The target is an RNA polymerase sigma-70 region 2 domain-containing protein from Rossellomorea.

Target sequence: MIFADMESIMRKIYKYCLSLTKSACQAEDLVQETMLKAYNVKSCEPGRILTISFLYTTAKNLFIDEKRRRVTGSVLKCKLLISQRKG

Starting nanobody, numbered sequentially along the chain: QVQLVESGGGLVQAGGSLRLSCAASGRTSSILVMGWFRQAPGKEREFVAAIVLFSGRRYYADSVKGRFTISRDNAKNTVYLQMNSLKPEDTAVYYCAAETGFSRGYYRPEGYDYWGQGTQVTVSS

Predicted starting complex, target first:
Amino acid sequence: MIFADMESIMRKIYKYCLSLTKSACQAEDLVQETMLKAYNVKSCEPGRILTISFLYTTAKNLFIDEKRRRVTGSVLKCKLLISQRKG
Amino acid sequence: QVQLVESGGGLVQAGGSLRLSCAASGRTSSILVMGWFRQAPGKEREFVAAIVLFSGRRYYADSVKGRFTISRDNAKNTVYLQMNSLKPEDTAVYYCAAETGFSRGYYRPEGYDYWGQGTQVTVSS
């Protein structure tokens, strides 16, 4: 486990992601992508100490990459909302 | 490594209220989403409500919006389903579910890693 209290850390990252995306569902997706990336980094560098600052930087970088994709029509997906769309 | 225990089910008359509880134990710090599903005899398990723990956002099936409220007690690792204005069609076994992996759709049972045993809710007319 990267952090002792994952929920608390993820809540902090969520607030930051919300400030970036201005969308609660996109922020939820960005948090999960951020944590997945952090686990991959820890897997490759087990001795590395990951900080909340690293998570903020990771989230920002992922957001910037996703913003460029919006110009081409590819965006962070609100996977929770997409599965609930009604006809 | 997560255990979920539902409580609060029972028999109630139409128009009445019940409050279900789901107590989580074990490795609860890894839980990302808590959800409620229900299954009536002869039907598939259907989504009722979910709460994303790190955002606090809550989601409901259309059939229960305005009548049911999901909530959470941070101190107790407990999630509640307040069910008001109950109808006979709400009769079902209600299951609590938890997601600990990286997200899938909260509306689908496949998105949840852990399930409780279920609690019966019966609404008489």
């Amino acid at each position: 486990m990267i952090f002792a209290d994952m929920e608390s850390i993820m809540r902090k990252i969520y607030k930051y992601c919300l400030s970036l995306t201005k969308s609660a569902c996109q922020a939820e997706d960005l948090v999960q992508e951020t944590m997945l990336k952090a686990y991959n980094v820890k897997s490759c560098e087990p001795g590395r100490i990951l900080t909340i600052s690293f998570l903020y930087t990771t989230a920002k970088n992922l957001f910037i990459d996703e913003k460029r994709r919006r110009v081409t029509g590819s965006v962070l997906k609100c996977k929770l909302l997409i599965s609930q769309r009604k006809g | 490594q997560v255990q979920l225990v539902e409580s609060g089910g029972g028999l109630v008359q139409a128009g009445g209220s019940l409050r279900l509880s789901c107590a989580a134990s074990g490795r609860t710090s890894s839980i990302l989403v808590m959800g409620w599903f229900r299954q009536a005899p002869g039907k598939e398990r259907e989504f009722v409500a979910a709460i994303v723990l790190f955002s606090g956002r809550r989601y409901y099936a259309d059939s229960v919006k305005g009548r049911f409220t999901i909530s959470r007690d941070n101190a107790k690792n407990t999630v509640y389903l307040q069910m008001n204005s109950l109808k006979p069609e709400d009769t079902a076994v209600y299951y609590c579910a938890a997601e600990t992996g990286f997200s899938r759709g909260y509306y689908r049972p496949e998105g949840y890693d852990y399930w409780g045993q279920g609690t019966q809710v019966t609404v008489s007319s």

All structures and effects described here are computed predictions, with no laboratory measurement behind them.

## Variant 1: R57Y

Introducing R57Y is predicted to lower binding relative to the starting design, the first baseline. The binder's R57, in CDR2, lies against target A24 and forms a salt bridge with target E28. With tyrosine there, the complex cannot be modelled with confidence. Tyrosine carries no positive charge, so losing the ion pair is a likely cause. The baseline keeps R57.

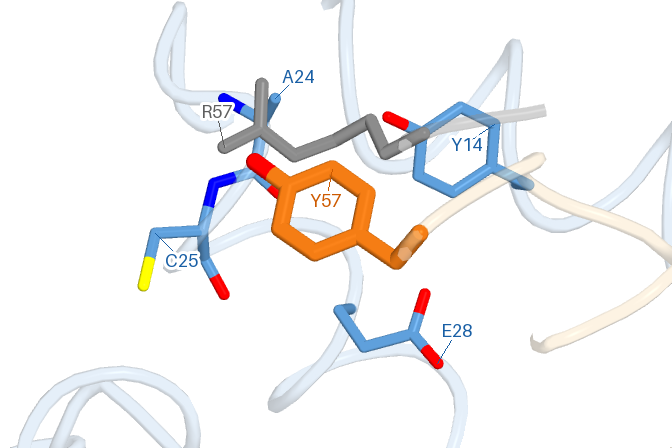
R57Y near target Y14, A24, C25 and E28, with the old side chain gray, the new one orange and target residues blue. Dashes in these pictures mark polar contacts in a single prediction; the description keeps to bonds found in a majority of the models.

## Variant 2: S55W

Predicted affinity following S55W falls far below the baseline. The small CDR2 serine sits against target Y14 and E28 and hydrogen-bonds to E28, whereas the variant has no reliable placement. Tryptophan removes the hydroxyl and probably needs more room than this site offers. The mutation is discarded.

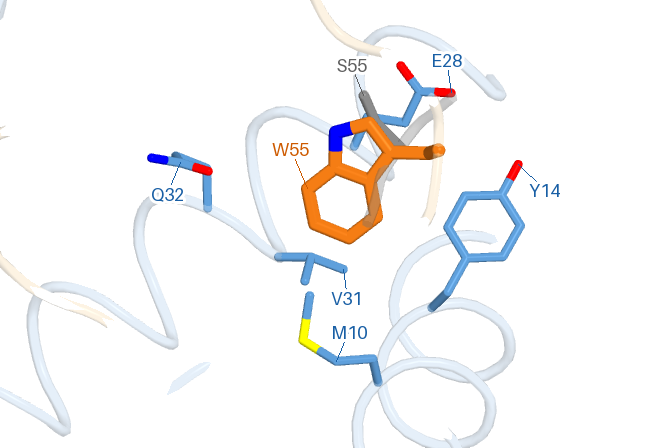
S55W with target M10, Y14, E28, V31 and Q32.

## Variant 3: L53W

The L53W variant is predicted to underperform the baseline by a wide margin. L53, in CDR2, only grazes target E7, yet with tryptophan no dependable complex emerges. So light a contact does not explain the loss, although the large double ring may be hard to fit in the loop. Leucine stays.

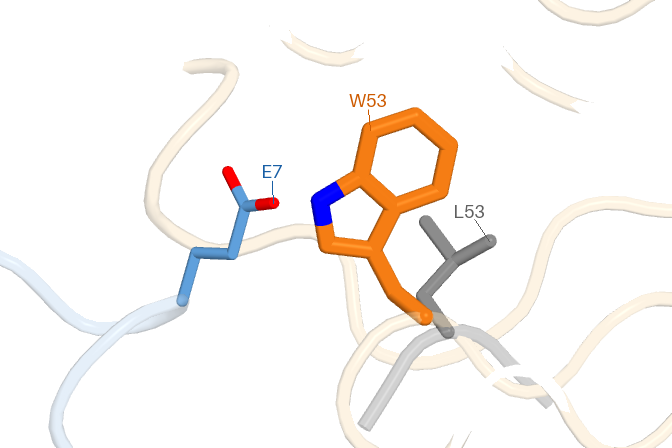
L53W beside target E7.

## Variant 4: S29W, R57L and F102W

Introducing S29W, R57L and F102W together is expected to lower binding sharply. In the baseline, S29 of CDR1 brushes target M6 and E7, R57 pairs with target E28, and F102 of CDR3 rests on target M35, L36 and Y39. The variant's position on the target is uncertain. It removes the same charge as R57Y and enlarges two side chains, so no single mutation can be blamed. None is kept.

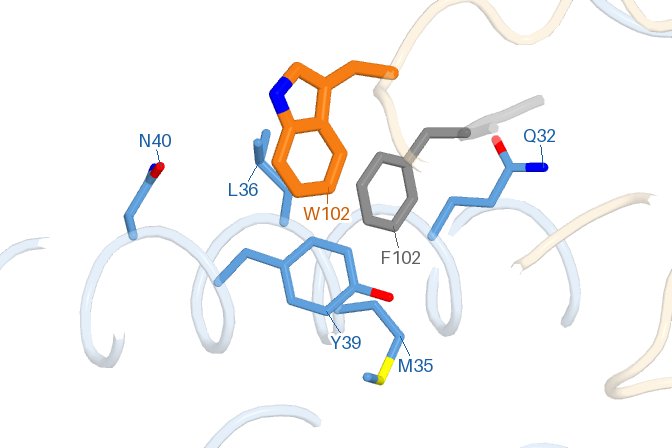
F102W with target Q32, M35, L36, Y39 and N40.

## Variant 5: V52Y

With V52Y, computed affinity decreases greatly against the baseline. V52, in CDR2, lies against target E28, the glutamate that binder S55, R57 and Y59 also engage. The tyrosine variant yields no trustworthy arrangement, plausibly because a large ring crowds this cluster of polar bonds. Valine is retained.

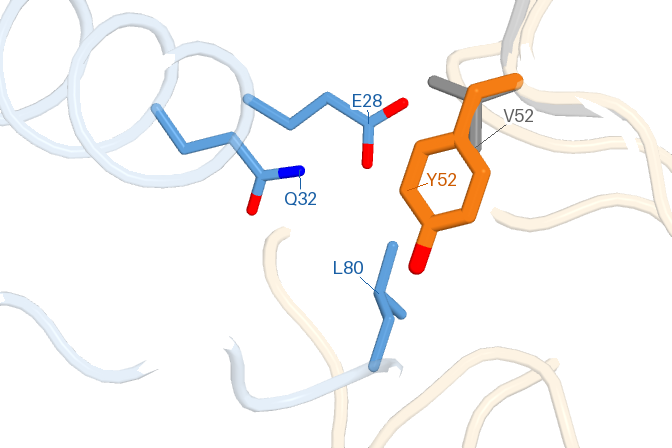
V52Y, overlaid on the earlier design's pose, with target E28, Q32 and L80.

## Variant 6: F54I

The F54I variant falls far short of the baseline in predicted binding. The F54 ring, in CDR2, lies against target M10, Y14, E28 and V31, a largely nonpolar helical surface. With isoleucine, the binder finds no convincing fit. Hydrophobicity alone appears insufficient here, and a short, branched side chain probably cannot cover what the flat ring does. F54 stays.

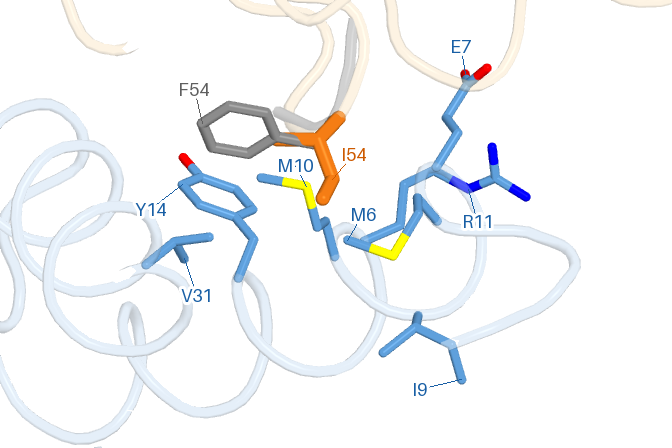
F54I, overlaid on the earlier design's pose, with target residues including M10, R11, Y14 and V31.

## Variant 7: S29V

Introducing S29V is predicted to leave binding about the same. Serine at this CDR1 position lightly touches target M6 and E7, and valine just reaches M6. Elsewhere, binder R57 gains packing against target E28, while binder Y107 loses it against target L80. The position seems peripheral enough to tolerate a small nonpolar group. The baseline is unchanged.

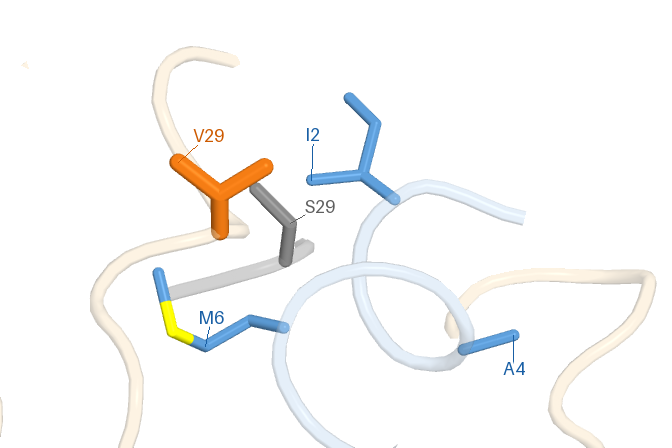
S29V near target I2, A4 and M6.

## Variant 8: S55L

Modelled affinity following S55L drops steeply from the baseline. Leucine cannot reproduce the serine's hydrogen bond to target E28, and the binder has no well-defined position. Together with S55W, this suggests that the site between target Y14 and E28 suits a small polar residue, though size and hydrogen bonding cannot be separated. Serine remains.

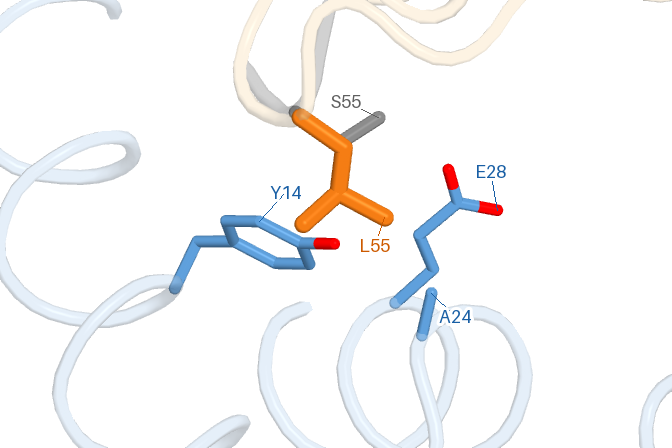
S55L, overlaid on the earlier design's pose, with target Y14, A24 and E28.

## Variant 9: G56D

The G56D variant is predicted to outperform the baseline. Neither glycine nor aspartate at this CDR2 position makes a consistent contact with the target in this comparison, but the binder shifts. Its Y59 gains packing against target E28, its R104 meets target K79, and its Y106 hydrogen-bonds to target Q32. The benefit may be indirect, since replacing a flexible glycine can change the shapes a loop prefers. G56D joins the baseline.

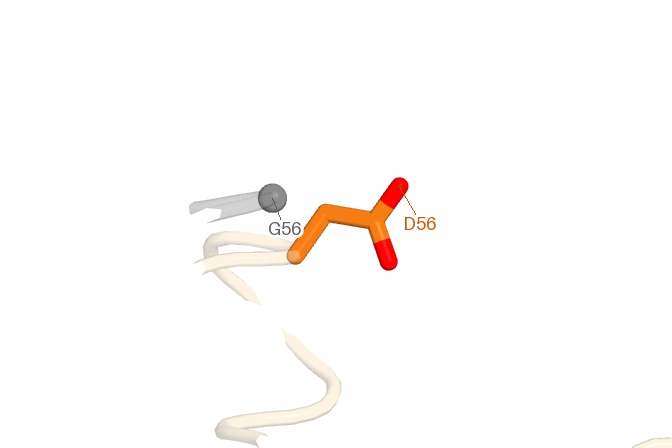
G56D, with no target residue close enough to be drawn.

## Variant 10: F54R

Introducing F54R is predicted to weaken binding greatly. The ring that covers target M10, Y14, E28 and V31 gives way to a flexible, charged chain, and no credible complex results. Even with target E28 nearby, arginine seems poorly suited to this mostly nonpolar patch. As with isoleucine, the simplest inference is that the ring is needed. F54 is kept.

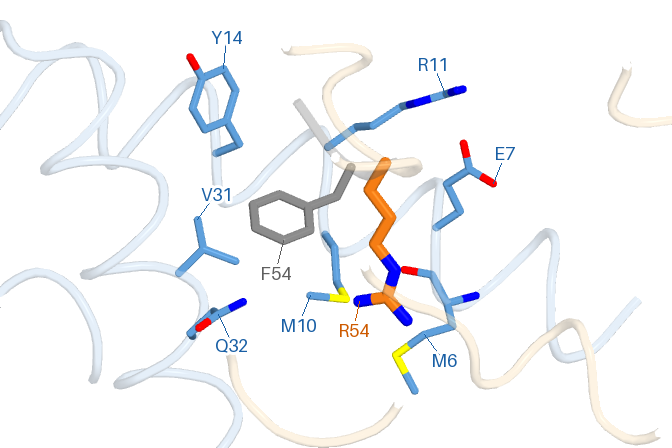
F54R, overlaid on the earlier design's pose, with target residues including M10, R11, Y14 and V31.

## Variant 11: L32K, F54T and S55M

Following L32K, F54T and S55M, expected affinity is far below the baseline. Binder L32, in CDR1, normally rests against target M10, while F54 and S55 share target Y14 and E28. The variant cannot be placed reliably. Losing the ring and the serine could account for this, given the single mutations at those positions, so little is learned about lysine at 32. All three are dropped.

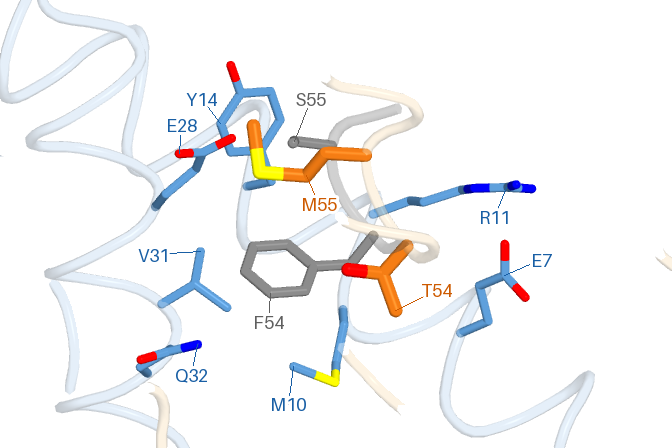
F54T and S55M, overlaid on the earlier design's pose, with target residues including M10, Y14, E28 and V31.

## Variant 12: R104N

The R104N variant underperforms the baseline in predicted binding. R104, in CDR3, forms a salt bridge with target E33 and lies along target K79 despite their like charges. Asparagine only skims target D29, Q32 and L81. Binder Y59 also loses packing with target L80, and binder Y106 with target Q32. Arginine's reach and charge apparently outweigh any repulsion from the lysine, and it stays.

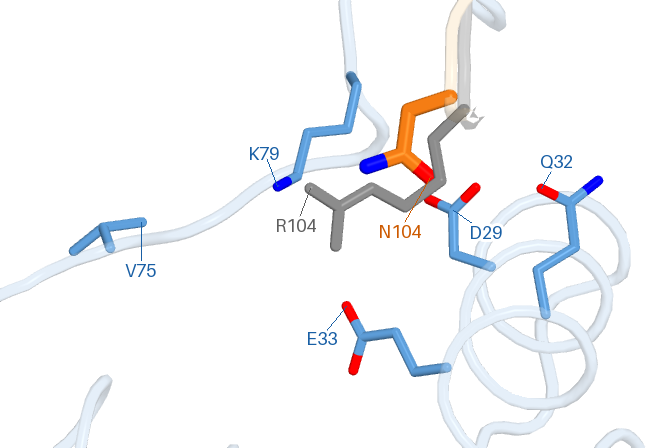
R104N with target D29, Q32, E33, V75 and K79.

## Variant 13: L53F

Introducing L53F is predicted to raise binding. Leucine makes only glancing contact with target E7 and R11, whereas the phenylalanine variant has a backbone hydrogen bond to R11. The ring cannot make that bond itself, so it may help by positioning the CDR2 main chain. The contrast with L53W suggests that the size or shape of the ring matters. L53F is carried forward alongside G56D.

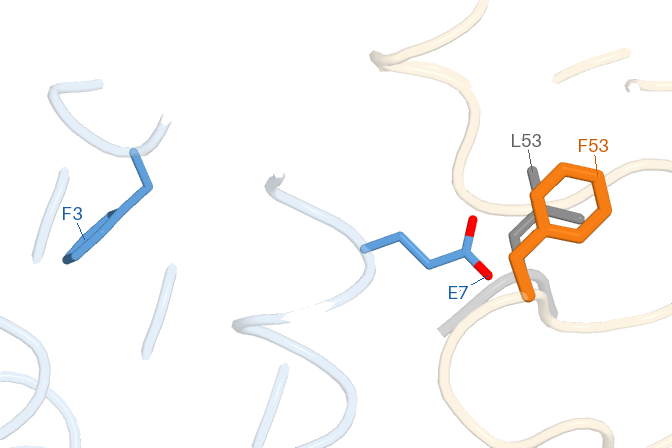
L53F near target F3 and E7.

## Variant 14: F102L, S103T and G105D

Predicted affinity following F102L, S103T and G105D, all in CDR3, is roughly maintained. L102 covers target M35, L36 and Y39 as phenylalanine does. T103, like serine, grazes target Q32, and neither residue at 105 keeps a target contact. The binder moves, and its R57 picks up target C25. An aliphatic side chain appears adequate at 102, but the set offers no clear gain and the baseline stands.

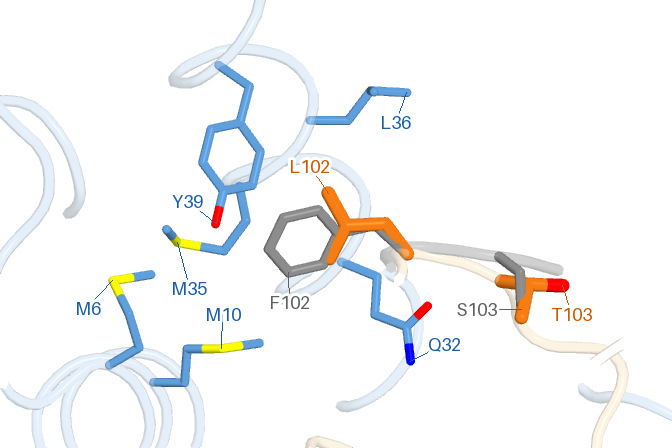
F102L and S103T with target residues including Q32, M35, L36 and Y39.

## Variant 15: Y59W

The Y59W variant is computed to bind less well than the baseline. Y59, in CDR2, hydrogen-bonds to target E28 and lies against both E28 and L80 of the target. Tryptophan keeps only a faint contact with E28, and binder F54 loses its packing against target R11. The tyrosine hydroxyl probably reaches the carboxylate in a way the indole cannot. Y59 is retained.

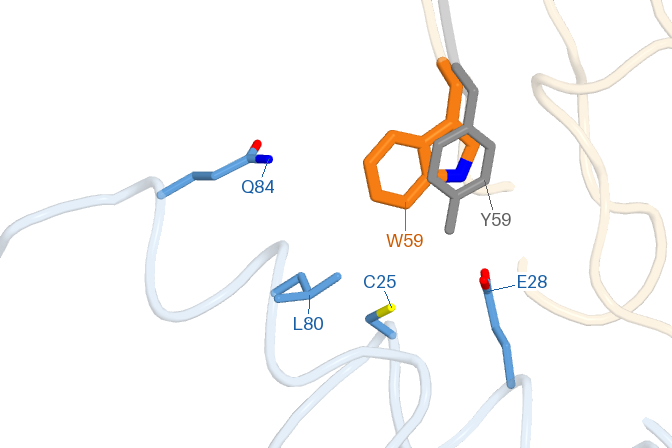
Y59W with target C25, E28, L80 and Q84.

## Variant 16: D56H, Y59W and F102I

Introducing D56H, Y59W and F102I is predicted to lower binding substantially. In the current baseline, D56 forms a salt bridge with target R11, which histidine replaces with a hydrogen bond and packing. W59 has no lasting target contact, while I102 still covers target M35, L36 and Y39.

The binder shifts, losing the contacts of its V52 with target E28 and its F54 with target R11, as well as the salt bridge from its R104 to target E33. The drop exceeds that of Y59W alone, so the other mutations probably contribute, although their shares are unknown. None is adopted.

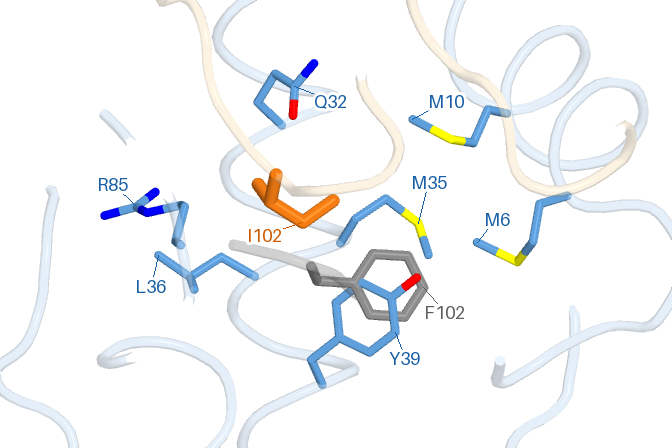
F102I with target residues including Q32, M35, L36 and Y39.

## Variant 17: L32N, F102L and S103T

With L32N, F102L and S103T, modelled affinity increases over the baseline. Binder N32 touches target M10 more lightly than leucine does. L102 keeps target M35 and L36 and trades target Y39 for Q32, while T103 adds a slight contact with target K79 to its existing one with Q32.

These modest changes do not readily explain the gain. Variant 14 shares both CDR3 mutations and is neutral, but it has G105D and lacks L32N, so no one mutation can be credited. All three enter the baseline.

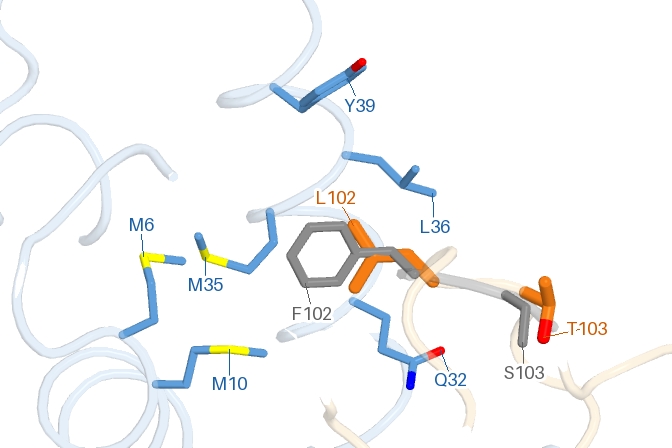
F102L and S103T with target residues including M10, Q32, M35 and L36.

## Variant 18: F53G

The F53G variant is predicted to trail the baseline by a large margin. F53 makes a backbone hydrogen bond to target R11. Glycine has the atoms for that bond, yet the complex is no longer well defined. This supports the idea that the side chain shapes CDR2, with glycine too flexible and tryptophan too bulky. F53 stays.

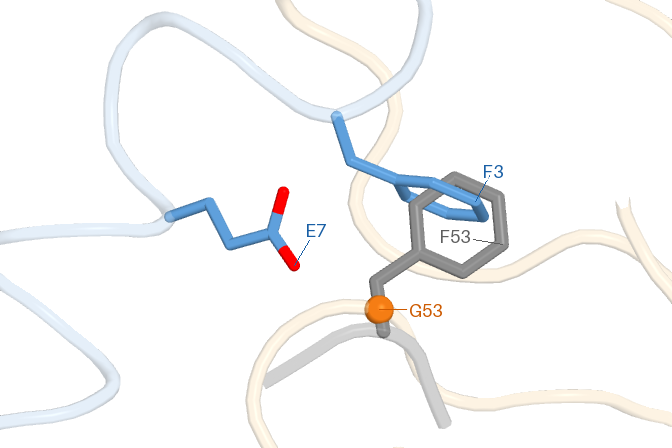
F53G near target F3 and E7.

## Variant 19: Y106Q

Introducing Y106Q is expected to leave binding essentially intact. Y106, in CDR3, hydrogen-bonds to target Q32 and leans against target K79, whereas glutamine just brushes K79. These contacts appear dispensable, a reminder that a modelled hydrogen bond need not contribute much. With no clear gain, the baseline keeps tyrosine.

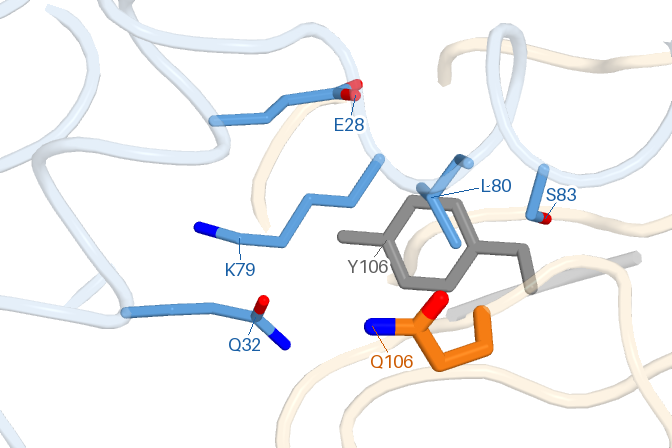
Y106Q with target E28, Q32, K79, L80 and S83.

## The resulting design

The best design is variant 17, which carries L32N, L53F, G56D, F102L and S103T. Its predicted binding is far better than that of the starting design, and its interface is modelled with moderate confidence.

Final sequence: QVQLVESGGGLVQAGGSLRLSCAASGRTSSINVMGWFRQAPGKEREFVAAIVFFSDRRYYADSVKGRFTISRDNAKNTVYLQMNSLKPEDTAVYYCAAETGLTRGYYRPEGYDYWGQGTQVTVSS

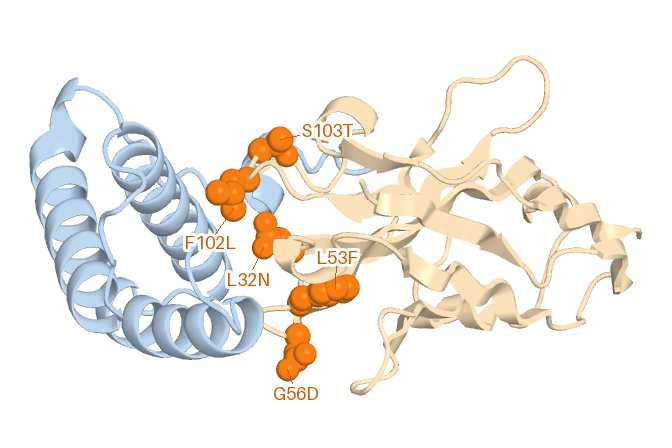
The final complex, with the target pale blue, the binder pale orange and side chains that differ from the start shown as orange spheres.

## What this target wants from a binder

The predictions favor an interface centered on CDR2. Target E28 is surrounded by a compact valine at binder position 52, hydrogen-bonding serine and tyrosine at 55 and 59, and a positively charged arginine at 57. Next to it, the target patch of M10, Y14 and V31 favors the phenylalanine ring at binder position 54. Target R11 is met by the backbone of binder F53 and the negative charge of binder D56.

In CDR3, the predictions favor a long cation at 104, where arginine pairs with target D29 and E33 in the final model. Position 102 supplies a hydrophobic side chain for target M35 and L36, and leucine suffices. Binder positions 29 and 106 tolerate valine and glutamine, respectively. Framework R72 pairs with target E7, and binder Y107 lies against target L80, S83 and Q84, but neither is tested by mutation.

The changes to avoid, by these predictions, are added bulk at binder positions 52 and 55, tryptophan or glycine at 53, loss of the ring at 54, tryptophan at 59, and removal of the positive charge at 57 or 104.